# Editing an antibody Fv against tRNA-Val4 from Cerasibacillus terrae

The starting design was an antibody Fv: VH: QVQLTESGPGLVAPSQSLSITCTVSGFSVNSHAMHWVRQPPGKGLEWLVVIRGQDNKFYNSALKSRLSISKDNSKSQVFLKMNSLQTDDTAMYYCARGIHMDYWGQGTTLTVSS VL: DIELTQSPATLSVTPGDSVSLSCRASQSISMRLHWYQQKSHESPRLLIKYASELESGIPSRFSGSGSGTDFTLSINSVETEDFGMYFCQQVGGFPFTFGGGTKLEIK

Its target was tRNA-Val4 from Cerasibacillus terrae: MKYPYSFKRGPHGFLMIELPKEIELFSDFIEQIALEERVDEFVDIIDKVIDGTHDEYEIFFNAPTVVIKPDFTTVFNEFLIDPPFEQTIETKEFRKLILIWKEKLPERSPNR

Predicted starting complex, target first:
């Protein structure tokens, strides 16, 4: 993994991922993923964009959205008041980041 | 290649319902947000509705009670329906792809006339 | 709904002139504004994202600036293919809305 990361508990006890400032908006998207099968679905989508089956792909949650392109993935947050409103990561690094989150999903909820 | 093509009835009487289809190629309707936008003759653009990849829908506030949007991925189609048509619904109707609406169809004209 | 007011309604210029088109929002939308060009008998074309980000394939003579409520599209040295309508669009909140447009025409 090219970028450093760490984990912490938020005020309500849910697991959060800490990322460097240049990609910190990706934590908003990643933290919405609650199920391993959702990670598997997103990895499949990423792989189809990388292999050219899709030219690009948009994945929405309530606030954060990602647009996955073959080389770079961009995260947007529709409700941010202050910039940056979007950030970009290498698509292969985004894939790694989602898989790192998958390993932590058993610990996501406060009762763990 | 990304392509979007709108098709509709052309001419409709007042009080009737509209059904317009956007047929796409080069991408899945599930991979991108899909919008409808209209333009009355000689006038500006009016955003109508969006359907996103997980079927989240957001509508123009003034038209919400008359509009519906749906899609069928197996047919590569997005559908706009509008009830209770009036003469001021006469416009060019466009579908557009993506968060930034970077791809647009050529549009289809609807005329509402008695 | 967030209203956008574009001015002037019509701007008559000679090719080679530099121009600025104004878009004003009824409330702050930060930088969540896009600009579109529409030539006669064509579909709209995205020019500028998020107030200032030039879309791929758009000539560098186009630029955008502003944030909050006041936004500007600038064209440095207008070319003959630039004549047409220009629309701003806010994406700061649903429903999305367009401005009324500015017509750029030959003097």
């Amino acid at each position: 993994m090219k970028y450093p990361y760490s984990f912490k508990r938020g005020p309500h006890g849910f697991l959060m991922i800490e990322l460097p400032k240049e990609i910190e908006l990706f934590s908003d998207f990643i933290e919405q993923i609650a199920l391993e099968e959702r990670v598997d679905e997103f990895v499949d989508i990423i792989d189809k964009v990388i292999d050219g089956t899709h030219d690009e792909y948009e994945i929405f949650f309530n606030a954060p959205t990602v647009v996955i392109k073959p080389d770079f993935t961009t995260v947007f947050n529709e409700f941010l008041i202050d910039p940056p409103f979007e950030q970009t990561i290498e698509t292969k690094e985004f894939r790694k980041l989602i898989l790192i989150w998958k390993e932590k999903l058993p610990e996501r909820s406060p009762n763990r | 290649q990304v392509q979007l093509t709108e098709s509709g009835p052309g001419l409709v009487a007042p009080s009737q319902s509209l059904s317009i289809t956007c047929t796409v190629s080069g991408f899945s309707v599930n991979s991108h947000a899909m919008h409808w936008v209209r333009q009355p003759p000689g006038k500006g653009l009016e955003w109508l509705v969006v359907i996103r990849g997980q079927d989240n829908k957001f509508y123009n506030s003034a038209l919400k009670s008359r509009l519906s949007i749906s899609k069928d991925n197996s047919k590569s189609q997005v559908f706009l329906k509008m009830n209770s048509l009036q003469t001021d619904d006469t416009a060019m109707y466009y579908c557009a792809r993506g968060i930034h609406m970077d791809y647009w169809g050529q549009g289809t004209t609807l005329t509402v006339s008695s | 709904d967030i209203e956008l007011t574009q001015s002037p309604a019509t701007l008559s210029v000679t090719p080679g002139d530099s121009v600025s088109l104004s878009c004003r929002a009824s409330q702050s939308i930060s930088m969540r504004l896009h600009w579109y060009q529409q030539k006669s008998h064509e579909s709209p074309r995205l020019l500028i994202k998020y107030a200032s980000e030039l879309e791929s394939g758009i000539p560098s003579r186009f630029s955008g600036s502003g944030s909050g409520t006041d936004f500007t599209l600038s064209i440095n040295s207008v070319e003959t293919e630039d004549f047409g309508m220009y629309f701003c669009q806010q994406v700061g909140g649903f429903p999305f809305t367009f401005g009324g447009g500015t017509k750029l025409e030959i003097k």

The heavy chain lay against the target strand carrying Y57, E58 and F60, reaching acidic D55 and E56 as well as F76 and E78. The light chain met the target loop running from E78 to E86. Numbering is sequential along each chain, not an antibody scheme. All structures and outcomes were computed predictions rather than measurements.

Each round edited the baseline, the best design up to that point.

## Round 1

Heavy-chain R52K + G53I changed CDR-H2. R52 had rested on target F60 and formed a salt bridge with target E78, while G53 only grazed F60. The pair probably impaired binding severely, by the prediction, and was dropped.

The variant could not be placed reliably. A shortened cation or crowding by isoleucine might have been responsible.

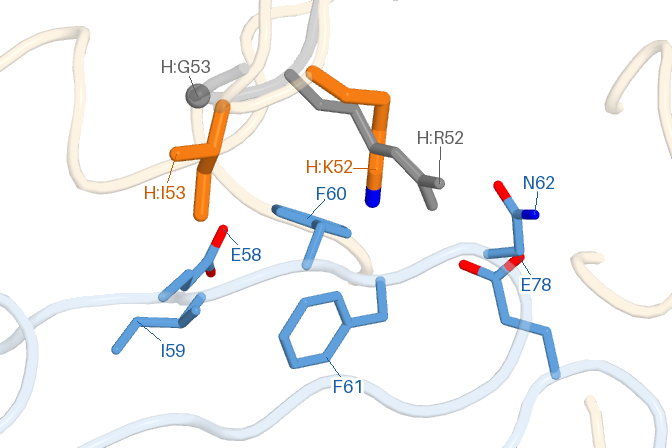
Heavy-chain R52K + G53I overlaid on the baseline pose near target F60 and E78, with old side chains gray, new ones orange and target residues blue. In every panel, a dashed line is a polar contact in that particular model; the text goes by what most predictions agree on, which may be fewer bonds.

## Round 2

Heavy-chain I99S + light-chain M31D replaced hydrophobic residues in CDR-H3 and CDR-L1. I99 had touched target E58, T65 and F76, its backbone hydrogen-bonding to E58, and M31 had lain against target F85. With these edits, the modelled complex seemed more loosely bound, so the baseline stayed.

No dependable pose emerged. Polar replacements plausibly covered the target's aromatic rings less well.

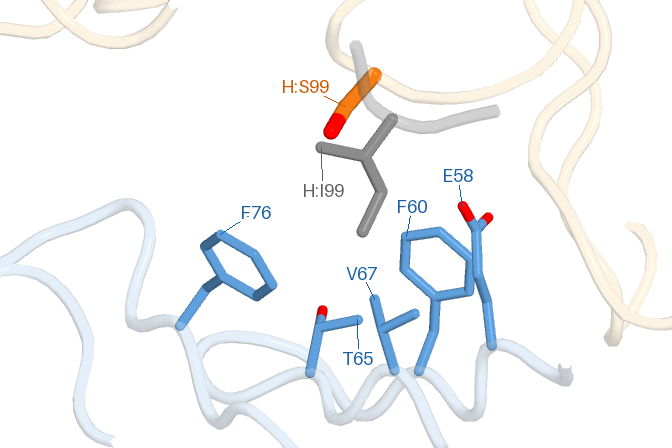
Heavy-chain I99S overlaid on the baseline pose near target E58, T65 and F76.

## Round 3

Light-chain F94W enlarged a CDR-L3 ring that had just brushed target E78. Once it was introduced, the predicted binding became neither tighter nor weaker, and the edit was set aside.

Tryptophan also made only glancing contact, and heavy-chain H100 lost its packing against target F76. The larger ring apparently added little here.

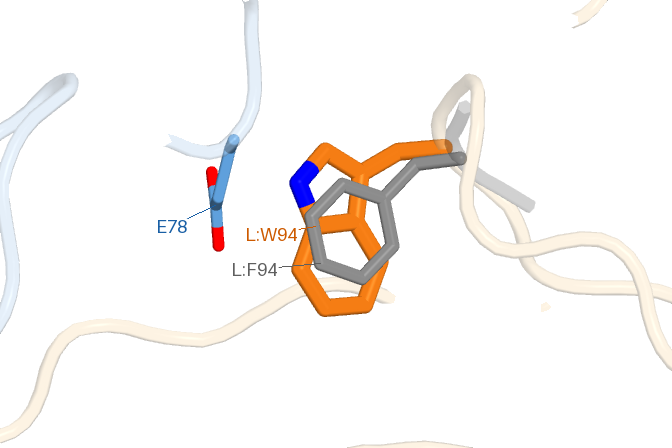
Light-chain F94W beside target E78.

## Round 4

Heavy-chain G53D added an acid in CDR-H2, where glycine had skimmed target F60. With it installed, the design was expected to be a roughly equivalent binder, and the baseline stood.

Aspartate hydrogen-bonded to the backbone of target F60. The cost of stripping water from a carboxylate may have cancelled that gain.

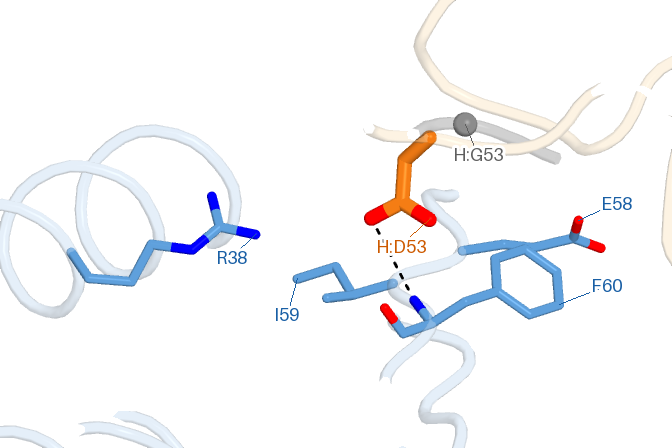
Heavy-chain G53D near target E58, I59 and F60.

## Round 5

Heavy-chain S31Y + light-chain G92A altered CDR-H1 and CDR-L3. S31 had sat against target Y57 and shared a backbone-to-backbone hydrogen bond with target E58, whereas G92 had no lasting contact. The variant was a weaker predicted hit than the baseline and was discarded.

Its placement was uncertain. Tyrosine may have crowded the backbone pairing, though the alanine could also have contributed.

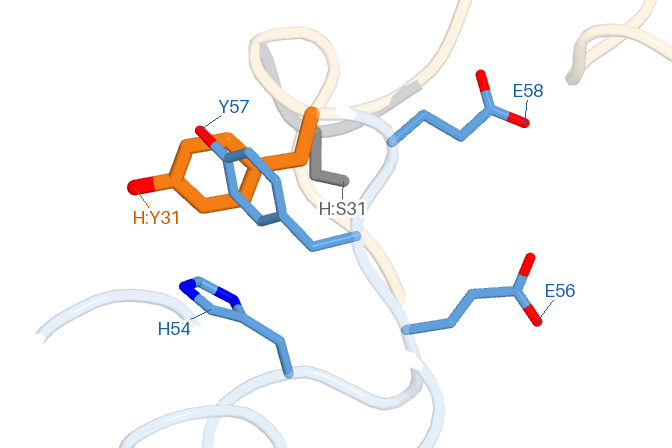
Heavy-chain S31Y overlaid on the baseline pose near target Y57 and E58.

## Round 6

Heavy-chain A33L enlarged a CDR-H1 residue that had touched target F60 and bonded through its backbone to target E58. Our model suggested that the edit hindered recognition of the target, and it was not kept.

The new contacts were unresolved, but leucine was probably too bulky for so close an approach.

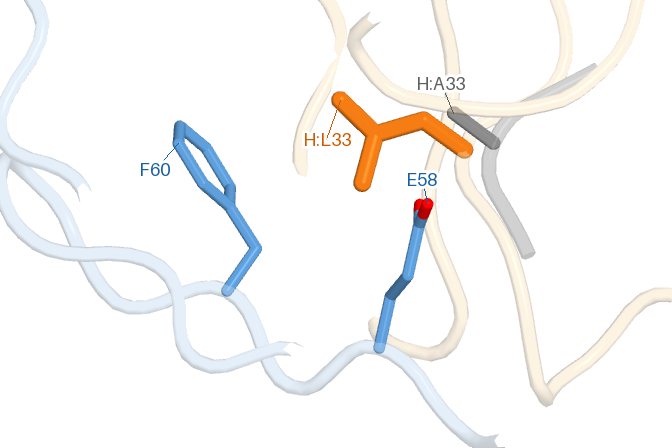
Heavy-chain A33L near target E58 and F60.

## Round 7

Heavy-chain S31G + R97K removed the side chain beside target Y57 and replaced the CDR-H3 arginine salt-bridged to target D55 and E56. The pair probably impaired binding, as modelled, leaving the baseline unchanged.

No pose was trustworthy. Lysine keeps the charge but lacks arginine's broad guanidinium group, so it may have spanned the acids poorly. Neither edit was tested alone.

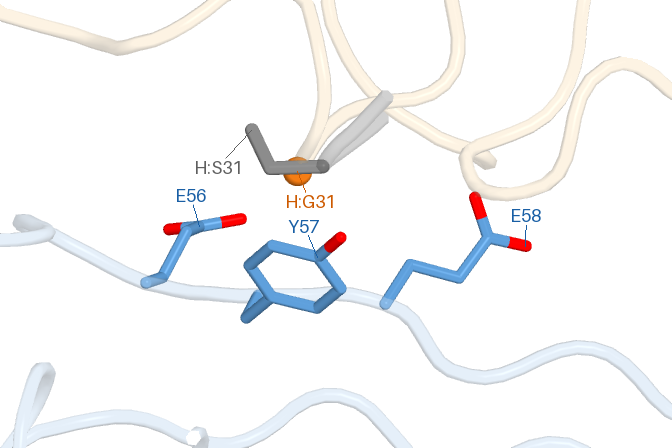
Heavy-chain S31G near target E56, Y57 and E58.

## Round 8

Heavy-chain G26N + R52I changed a CDR-H1 glycine at the fringe of target D55 and the arginine engaging target F60 and E78. With both edits, the computed complex seemed more loosely bound, and neither was retained.

The pose was unsettled. Isoleucine cannot form a salt bridge, a plausible cause, although the asparagine's part was unknown.

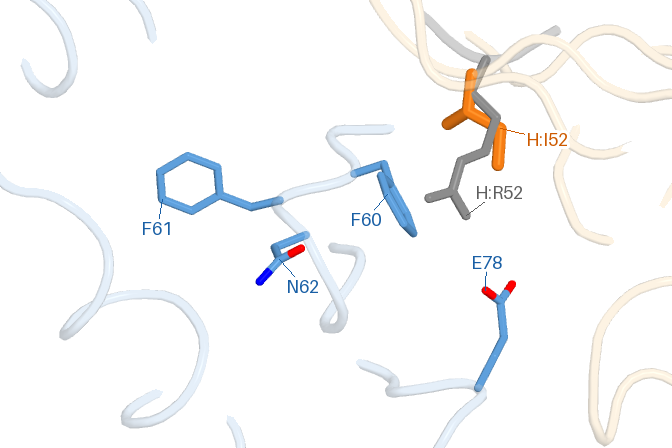
Heavy-chain R52I near target F60 and E78.

## Round 9

Light-chain R32K + F94W combined a CDR-L1 edit with the tryptophan from round 3. R32 had hydrogen-bonded to the backbone of target N77 and contacted target E78 and F85, while F94 had grazed E78. Once the pair was introduced, the design became a tighter predicted binder and the new baseline.

K32 bonded to the backbone of target E78 and L80, still touching F85, while W94 stayed marginal. Target E86 gained a hydrogen bond from heavy-chain H100 and a salt bridge from light-chain K49. Light-chain Y50 took over from light-chain S30 against target F85, and heavy-chain H100 left target F76. Since F94W alone had been neutral, lysine's fit to the loop backbone probably drove the gain, perhaps with help from tryptophan.

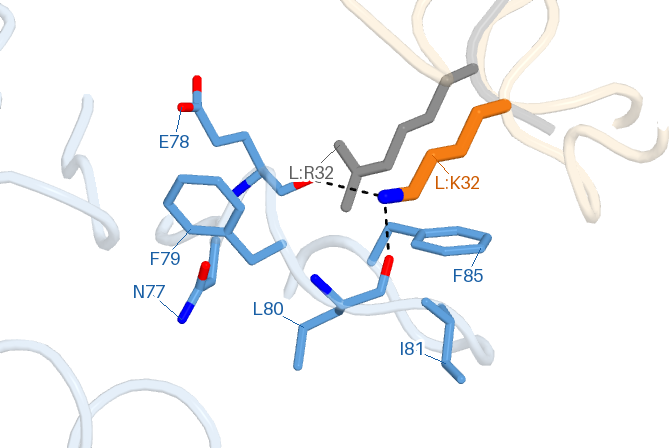
Light-chain R32K near target N77, E78, L80 and F85.

## Round 10

Heavy-chain S31K + N56P replaced the serine adjoining target Y57 and E58 and a CDR-H2 asparagine resting on target F60. With these installed, the design was expected to be a far inferior binder and was rejected.

Its position could not be established. A long lysine may have disturbed the backbone pairing, or proline may have distorted CDR-H2.

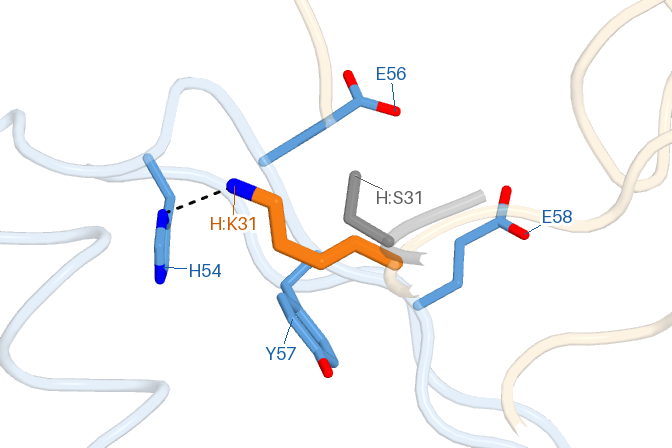
Heavy-chain S31K near target H54, Y57 and E58.

## Round 11

Heavy-chain H32Y + light-chain W94F changed CDR-H1 and restored phenylalanine at the edge of target E78. H32 had hydrogen-bonded to target E56 and nestled against both E56 and E58. This was a much weaker predicted hit than the baseline, which stayed.

No clear pose resulted. Because position 94 had mattered little in round 3, suspicion fell on tyrosine fitting poorly among the acids, though this was not isolated.

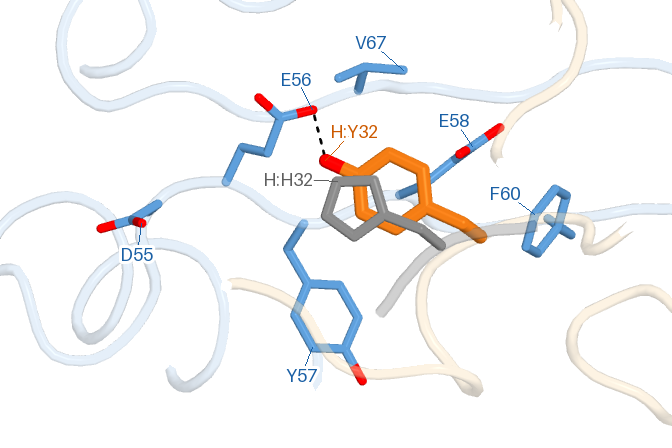
Heavy-chain H32Y near target E56 and E58.

## Round 12

Heavy-chain S31M, on its own, lengthened the residue that touched target Y57 and paired with the backbone of target E58. Our model suggested that it greatly hindered recognition, so serine remained.

The geometry was uncertain, but here the loss belonged to position 31. As with tyrosine and lysine, bulk may have held the backbones apart.

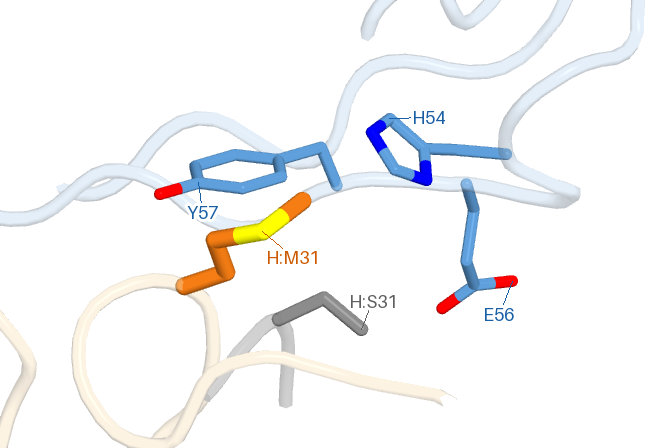
Heavy-chain S31M near target H54, E56 and Y57.

## Round 13

Heavy-chain R52G + I99T shrank the arginine at target F60 and E78 and the isoleucine at target E58 and F76. By the prediction, the pair probably impaired binding, and it was dropped.

The pose shifted. G52 scarcely reached target F60, while T99 kept its backbone bond, added a hydrogen bond to target E58, and touched target F60 and F76. Heavy-chain N30 gained a bond to target Y57, and heavy-chain N56 and F58 made new contacts with target F60. These apparently could not offset the lost salt bridges to target D55, E78 and E86, or the lost bond from heavy-chain H100 to E86.

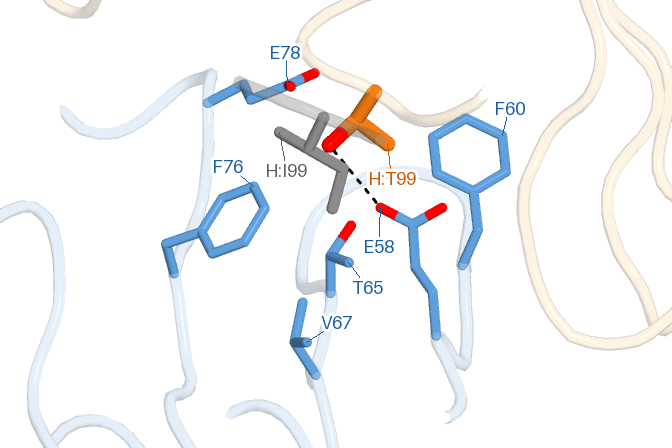
Heavy-chain I99T near target E58, F60 and F76.

## Round 14

Heavy-chain S31H + R52S enlarged the residue at target Y57 and E58 and shortened the one at target F60 and E78. With them, the modelled complex seemed far more loosely bound, and the baseline held.

No convincing placement was found. Crowding at 31 and loss of the charge at 52 could both have contributed.

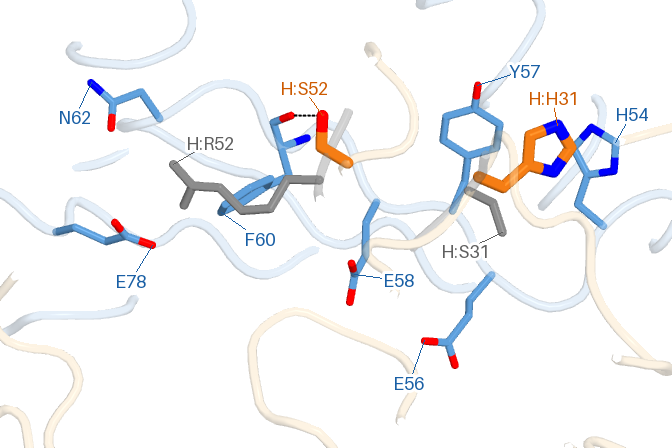
Heavy-chain S31H + R52S near target Y57, E58, F60 and E78.

## Round 15

Heavy-chain I99F put an aromatic ring in CDR-H3, where isoleucine had contacted target E58 and F76. Once it was introduced, the design became a much tighter predicted binder and took over as the baseline.

F99 kept the backbone bond to target E58 and lay against target F76 and E78. Its broad, flat ring probably covered this surface better than isoleucine or the smaller polar residues could.

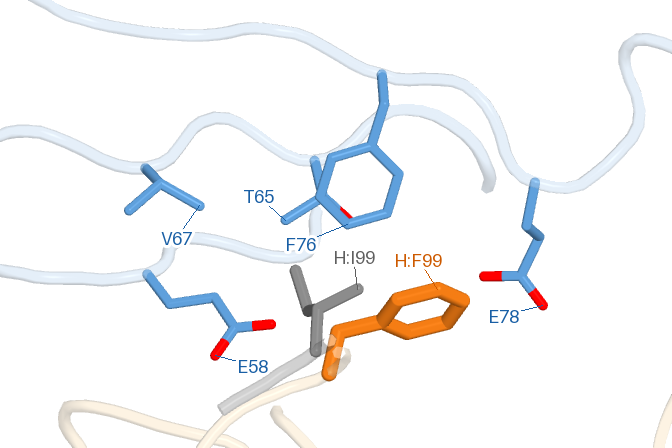
Heavy-chain I99F near target E58, F76 and E78.

## Round 16

Heavy-chain R97Y + light-chain K49D replaced the arginine paired with target D55 and E56 and the framework lysine paired with target E86. With both installed, the design was predicted to be a far inferior binder and was abandoned.

The pose was indeterminate. Tyrosine carries no charge and aspartate would repel target E86, so either edit could have spoiled the electrostatic match.

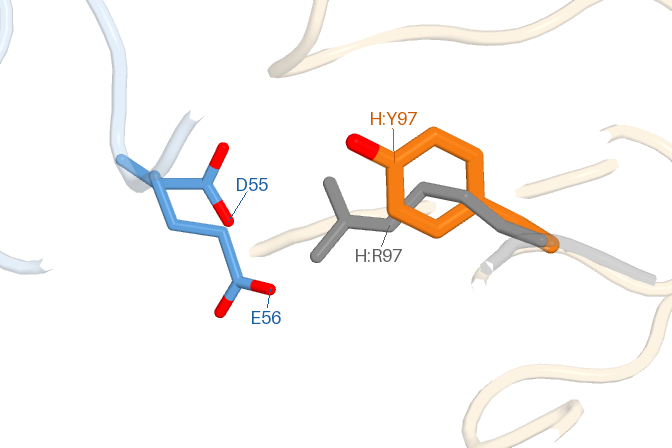
Heavy-chain R97Y overlaid on the baseline pose near target D55 and E56.

## Round 17

Heavy-chain S31G + F58L removed the side chain touching target Y57 and changed a CDR-H2 residue with no persistent target contact. The variant was a stronger predicted hit than the baseline and replaced it.

G31 gave up target Y57 but kept its backbone pairing with target E58, and L58 made no steady contact. Heavy-chain H32 moved its hydrogen bond to the backbone of target E56 and stopped touching target E58, while heavy-chain Q54 bonded to the backbone of target N62. Glycine may have let CDR-H1 settle, or leucine may have acted indirectly. S31G had also been in the losing pair of round 7, so it could not be credited alone.

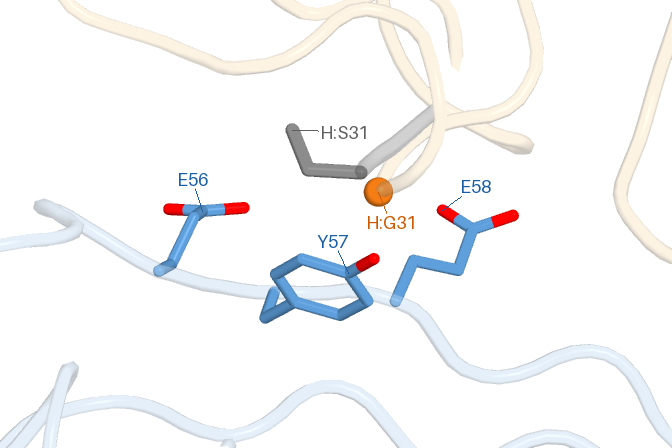
Heavy-chain S31G beside target E56, Y57 and E58.

## Round 18

Heavy-chain H100Q replaced the CDR-H3 histidine hydrogen-bonded to target E86. Our model suggested that this hindered recognition, and histidine was kept.

Glutamine only brushed target E86. Although it can donate hydrogen bonds, its flexible side chain probably failed to reproduce the ring's geometry.

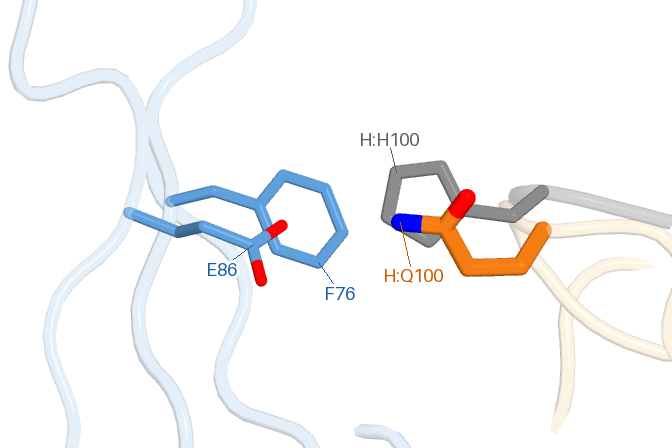
Heavy-chain H100Q near target F76 and E86.

## What the predictions favored

The best design came from round 17, with far better predicted binding than the start. It carried heavy-chain S31G + F58L + I99F and light-chain R32K + F94W: VH: QVQLTESGPGLVAPSQSLSITCTVSGFSVNGHAMHWVRQPPGKGLEWLVVIRGQDNKLYNSALKSRLSISKDNSKSQVFLKMNSLQTDDTAMYYCARGFHMDYWGQGTTLTVSS VL: DIELTQSPATLSVTPGDSVSLSCRASQSISMKLHWYQQKSHESPRLLIKYASELESGIPSRFSGSGSGTDFTLSINSVETEDFGMYFCQQVGGWPFTFGGGTKLEIK

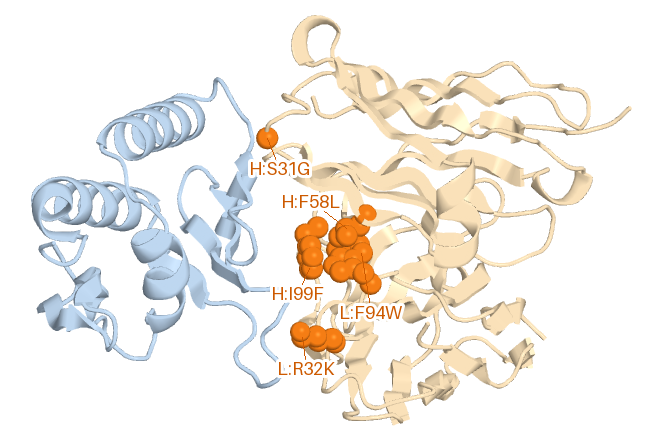
The whole final complex, with the target pale blue, the binder pale orange and side chains that differ from the start as orange spheres.

The predictions favored cations and hydrogen-bond donors facing the target's acids: heavy-chain R97 at target D55 and E56, heavy-chain H32 at target E56, heavy-chain R52 at target E78, and heavy-chain H100 with light-chain K49 at target E86. Lysine at light-chain 32 suited the backbone of the target loop. Light-chain W94 ultimately hydrogen-bonded to target E78, though it had shown no benefit alone.

The target's aromatic rings favored hydrophobic cover. Phenylalanine at heavy-chain 99, against target F76, gave the clearest single gain, while light-chain M31 and Y50 covered target F85.

Along the target strand at E58, the predictions favored small residues: glycine or serine at heavy-chain 31 and alanine at heavy-chain 33. They argued against bulk there and against glutamine at heavy-chain 100. On the less direct evidence of paired edits, they also argued against small polar residues at heavy-chain 99 and against replacing heavy-chain R52 or R97, even with lysine.